Researcher: The target is thioredoxin from Halobacteria: MTRATDTELLFEAGVLTAEGEDVSLTDAFASAVDDYEEAFTDCSDDRTRAVRERIDGETLVEAFVELGAVDPRSVAELCALSDRLDTTAEDAWLALLPVLRLFRPDPVPGHGAPAQAIPVAADCLPALTRVYSPALVYVWLDDCPPCESLSARLESTFETPRGVSLFAVYGPRDRAFLDEEYSVTAGPALLFMRDGTIDARLYGDQKGSVLRTELERLS

The starting minibinder is: MDPLEELKEKILEQFKEGQKSVDVVVEVDSEDVSELKEELDDAVNEYNDDDAFGYPLAHSFSVTPREDDKYRVRFSGRLVPLDDFKRFKR

Backbone model:
């Protein structure tokens, strides 16, 4: 995921605005997302139809329908974004979609994650890692010196495009889901994932050469 | 012996006192690689839930195609020092 060079479209389309160094959603886009989310929270048929109208391919449709069942705002964001980027290729605006999570009213904690990571709730990962594959999931917690070291190495590693989507999960918030779904009970943890399944797991601080080797295996 | 049970036995044997890593290879027929991968992941996670060794296992799984529709599945794992991670509090 190459977020830094792709975000100009979000400004041009009236999704993001800047005031000095502060970036936020435009009021119009935020209102559109809120309106879609209100419509979708209690109506799965409406969510499903909205996805089918905007996404080509049954595999992707199924993944976004699944995502919307746990996180209806994801479908609202998909709808509002696609409405504004209707002349942009699907793969291009889908790659921008996760960036919107950074601007949610109550975002997942991201302060201990590398700048390139998108913080997500763990229960979104089954669908997200099928849509955005291959993926690296970074599970972290506060007061964790090895997490701080690994986060810095991840940030350095992802200064170069890797062709791998980087998600971050705050372990203590999502402990039960991480344990049940992914058998993760400690951090820092790295899950190297392809098509929603785990190819490798690493716990603890890792050397950059190890990270690059596993990232190359995903590609 | 079942390849999965043979692999589990080799993993446990290598992680007895004095060893911090495992590197085991099995060959499997056809397209059963995904099932074997899931079974290996489950076996490692049962090991990680058992505090008998005091370290979680990091692992990597790789597949190399072979002749005659067989696949070489390599499992590599390493015990992680206690100072390199922190468990989530219950």

Modeller: Every structure and effect here is predicted, and none comes from measurement.

Researcher: Binder loop residue F85 rests against target A186. Does F85->V compromise binding?

Modeller: No, it predicts a large improvement, and this variant becomes the parent. Valine keeps A186 and adds target Y203, so the smaller side chain probably fits between them better.

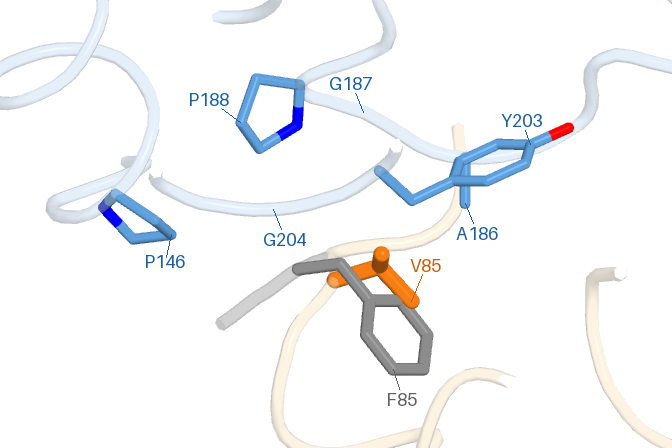
F85->V, old side chain gray and new orange, with target A186 and Y203 in blue. Here and below, any dashes link polar atoms that lie close in one sampled model; the text goes by what most predictions agree on, which may be fewer bonds.

Researcher: Binder V80 and V85 touch target Y203, K86 meets target L141 and the D142 and D143 backbone, and R87 hydrogen-bonds to target T185. Would a variant with V80->I, V85->I, K86->F and R87->S be preferred?

Modeller: No, the parent is predicted to bind far better. F86 gains nonpolar contacts, but the side-chain hydrogen bonds disappear and I85 only grazes the target. Either loss could contribute.

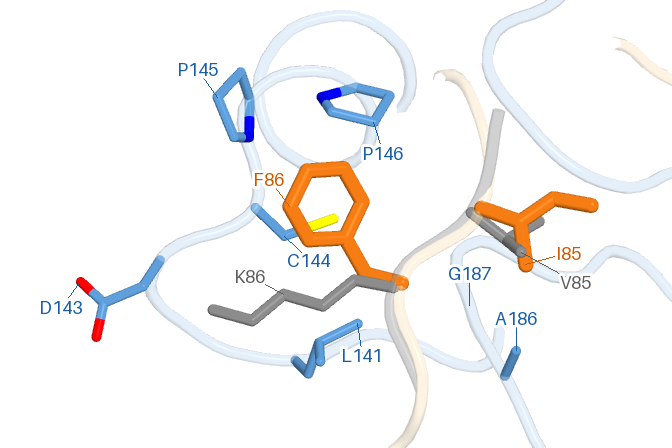
K86->F and V85->I near target L141, P146 and A186.

Researcher: Binder D41 and L57 skim target R201, V80 meets Y203, and R90 lies near target R175. True or false: D41->N, L57->F, V80->M and R90->K together weaken binding.

Modeller: True, predicted binding falls sharply. N41 gains a hydrogen bond to target I198 and M80 keeps Y203, so the contacts don't explain it.

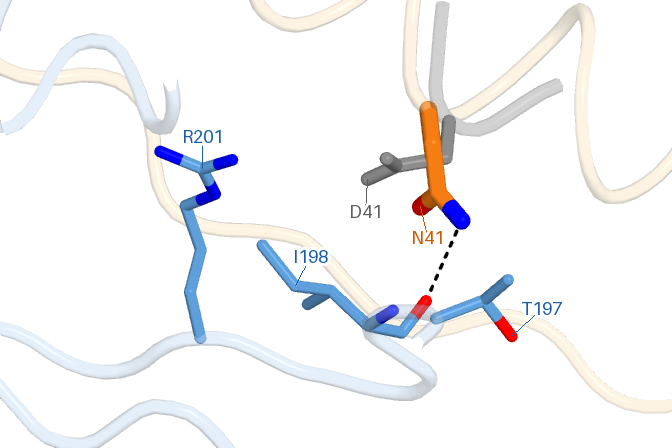
D41->N near target I198 and R201.

Researcher: Binder helix residue E38 brushes target T197. Is binding enhanced by E38->D?

Modeller: No, it is essentially unaltered in the prediction. The shorter acid also just brushes T197, suggesting a peripheral position.

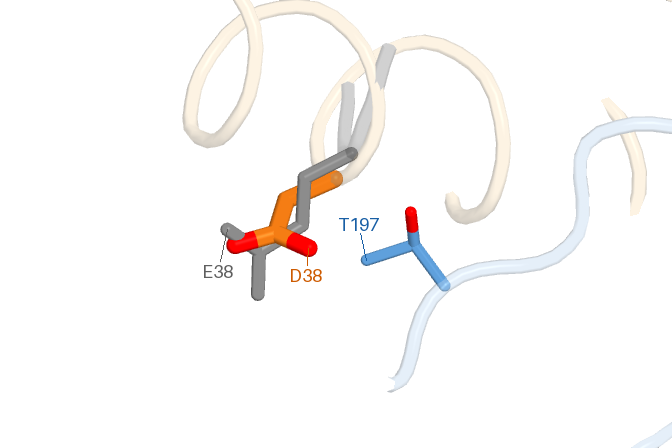
E38->D beside target T197.

Researcher: Binder N45 contacts target S183 and R201, while strand residue A58 grazes target L202. Do N45->F and A58->S compromise binding?

Modeller: No, predicted binding matches the parent, which stays. F45 spreads onto target E180 and Y182, and S58 hydrogen-bonds to the Y203 backbone. Losing the N45 hydrogen bond to R201 may offset these gains.

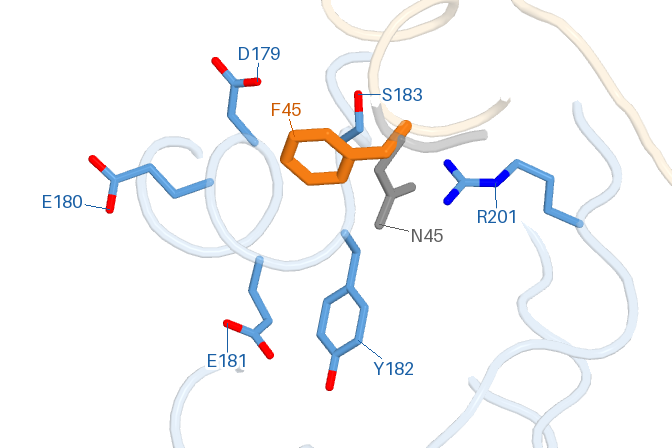
N45->F near target E180, Y182 and S183.

Researcher: Binder N48 and A58 both lightly touch target R201. Would N48->D with A58->F be preferred?

Modeller: No, the parent's modelled binding is much stronger. F58 reaches target L202, but D48 has no stable contact and binder V80 loses Y203. The bulky ring may disturb neighbouring packing.

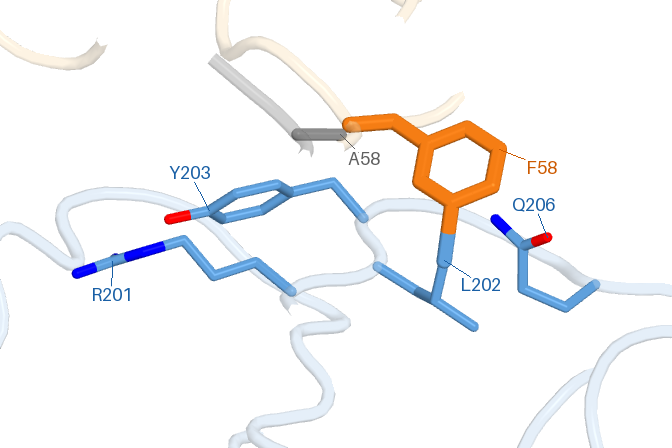
A58->F near target L202 and Y203.

Researcher: Binder E38 is near target T197, and F88 fills a target pocket including V139, L141 and V184. True or false: E38->R with F88->L weakens binding.

Modeller: False, it is predicted to bind equally well, so the parent stays. L88 loses V139 and V184 but keeps L141 and its backbone bond to target T185, which may suffice. R38 settles against T197.

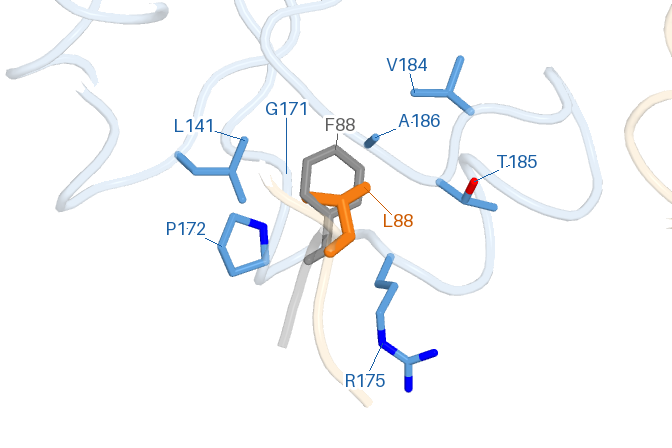
F88->L among target L141, R175 and T185.

Researcher: Binder L57 skims target Y203, and K86 lies on target L141 while bonding to nearby backbone. Is binding enhanced by L57->F with K86->I?

Modeller: No, computed binding is about level, and neither is kept. F57 remains marginal. I86 sits against target L141 and C144, perhaps making up for lysine's hydrogen bonds with nonpolar packing.

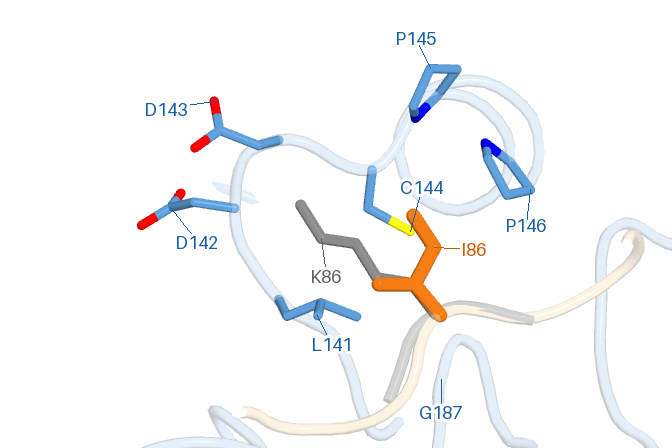
K86->I near target L141 and C144.

Researcher: Binder P56 leans on target Y203, and K86 on L141. Do P56->H and K86->Y compromise binding?

Modeller: Yes, severely, the prediction says. The variant cannot be placed reliably, so contacts offer no explanation. Both variants with a ring at binder position 86 fare badly, though neither isolates it.

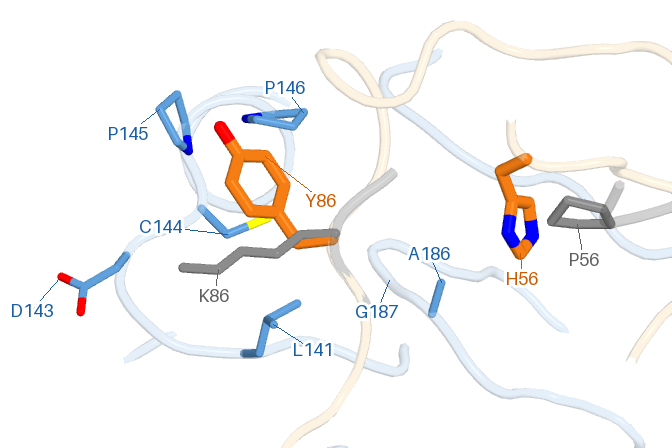
K86->Y and P56->H, with target L141, C144 and P146.

Researcher: Binder E38 borders target T197, and P56 contacts Y203. Would E38->K with P56->V be preferred?

Modeller: No, the parent is expected to bind better. K38 finds no steady partner. V56 keeps Y203, but binder V80 loses it, which may account for the decline.

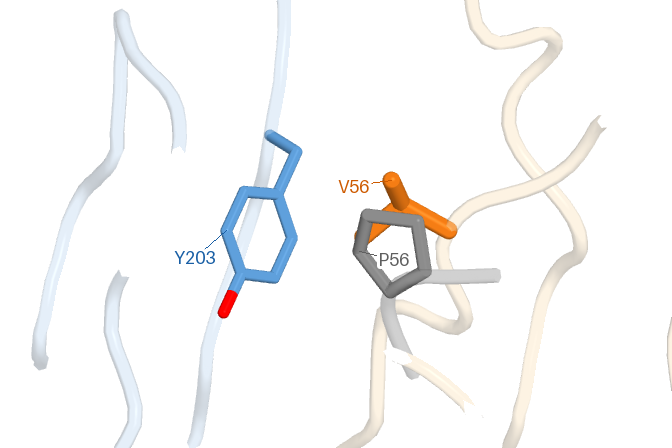
P56->V beside target Y203.

Researcher: Binder D41 grazes target I198, and F88 occupies the V139 pocket. True or false: D41->I with F88->H weakens binding.

Modeller: True, by a wide predicted margin, and no dependable pose emerges. Polar histidine may suit that largely nonpolar pocket poorly, although D41->I could also be responsible.

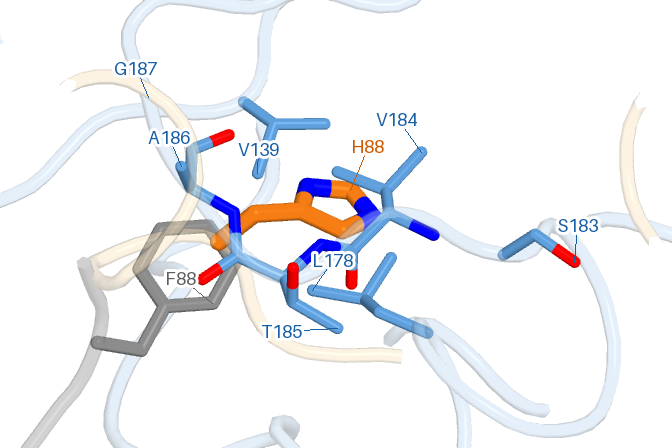
F88->H laid onto the parent's pose, near target V139, L178 and V184.

Researcher: Binder N48 and A58 make only glancing contacts, P56 meets target Y203, and H59 pairs backbones with target R201. Is binding enhanced by N48->E, P56->L, A58->S and H59->Y?

Modeller: Yes, predicted binding is enhanced, and this becomes the parent. E48 forms a salt bridge with R201, L56 retains Y203, S58 bonds to that residue's backbone, and Y59 adds target I198. Together they probably reinforce the strand pairing, but none can be credited alone.

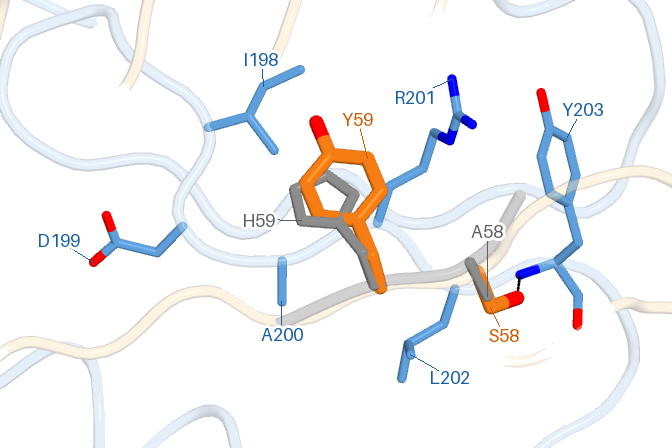
H59->Y and A58->S along target I198, R201 and Y203.

Researcher: Binder S60 sits against target A200. Does S60->K compromise binding?

Modeller: No, modelled binding matches the parent, and serine stays. Lysine forms a salt bridge with target E214 but approaches target R217, so attraction and repulsion may cancel.

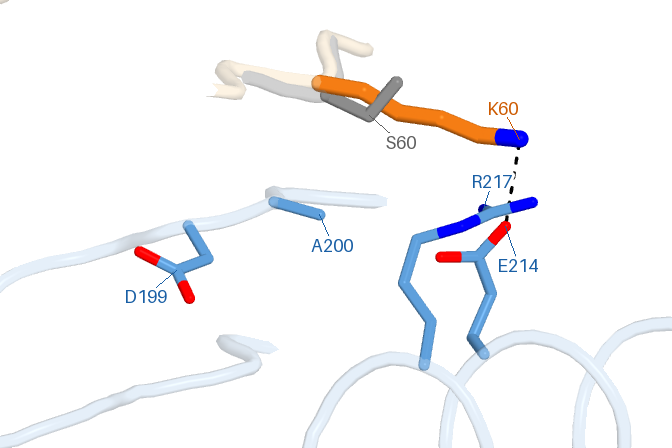
S60->K near target E214 and R217.

Researcher: Binder D49 has no steady contact, while K86 touches target L141 and C144 and bonds to the D142 and D143 backbone. Would D49->R with K86->V be preferred?

Modeller: Yes, it is predicted to bind better and becomes the parent. V86 keeps the packing and its backbone bond to target G187, while R49 only brushes target S183. Arginine may suit this acidic target, but the separate effects are unresolved.

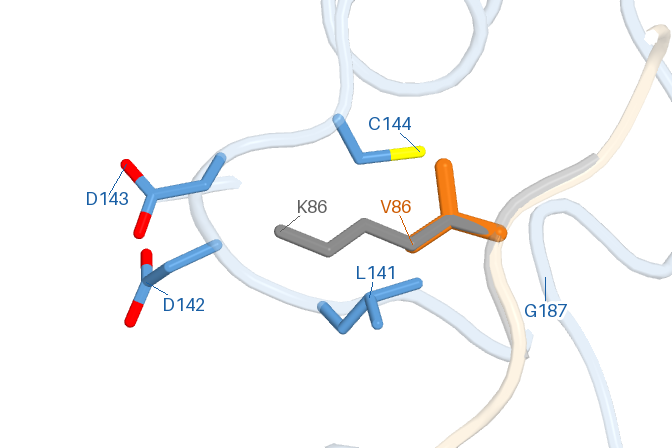
K86->V near target L141, C144 and G187.

Researcher: Binder F88 still fills its pocket, touching target V139, L178 and V184. True or false: F88->L alone weakens binding.

Modeller: False, predicted binding is about equal, and phenylalanine stays. Leucine loses those contacts but keeps target L141 and T185, and its backbone bonds to target R175. Filling the whole pocket seems unnecessary.

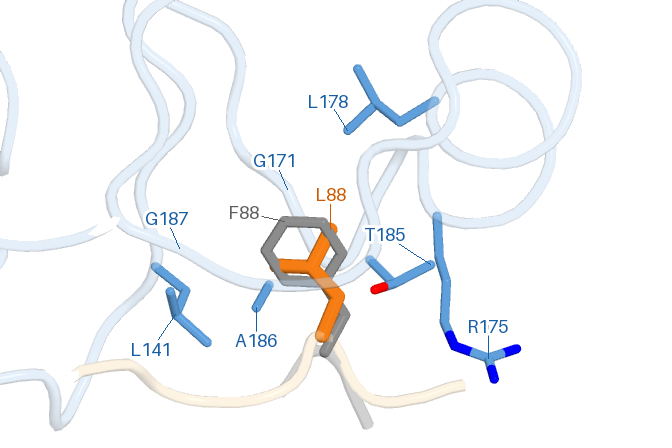
F88->L near target L141, R175 and L178.

Researcher: Which design is best overall?

Modeller: The one carrying N48->E, D49->R, P56->L, A58->S, H59->Y, F85->V and K86->V, predicted to bind far better than the start: MDPLEELKEKILEQFKEGQKSVDVVVEVDSEDVSELKEELDDAVNEYERDDAFGYLLSYSFSVTPREDDKYRVRFSGRLVPLDDVVRFKR

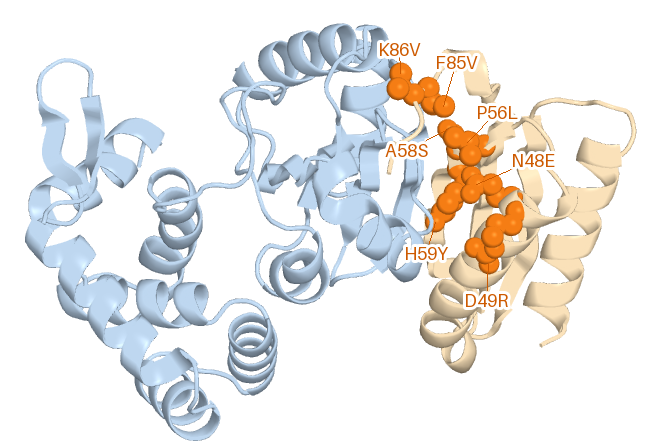
The final complex, target pale blue and binder pale orange, with replaced side chains as orange spheres.

Researcher: What does this target want from a binder?

Modeller: The predictions favor a binder strand, around positions 57 to 61, pairing with the backbone of target D199 and R201, while helix residues K37 and E48 complement their charges. In the best design, binder S58 and S60 supply small hydrogen-bonding groups, Y59 covers target I198, and nonpolar L56 and V80 meet target Y203.

In the binder's loop, they favor valine at 85, the only isolated gain, a compact aliphatic residue at 86 against target L141 and C144, and phenylalanine or leucine at 88. They disfavor variants with rings at 58 or 86, histidine at 56 or 88, or replacements of D41 or V80, though each of those warnings comes from combined replacements.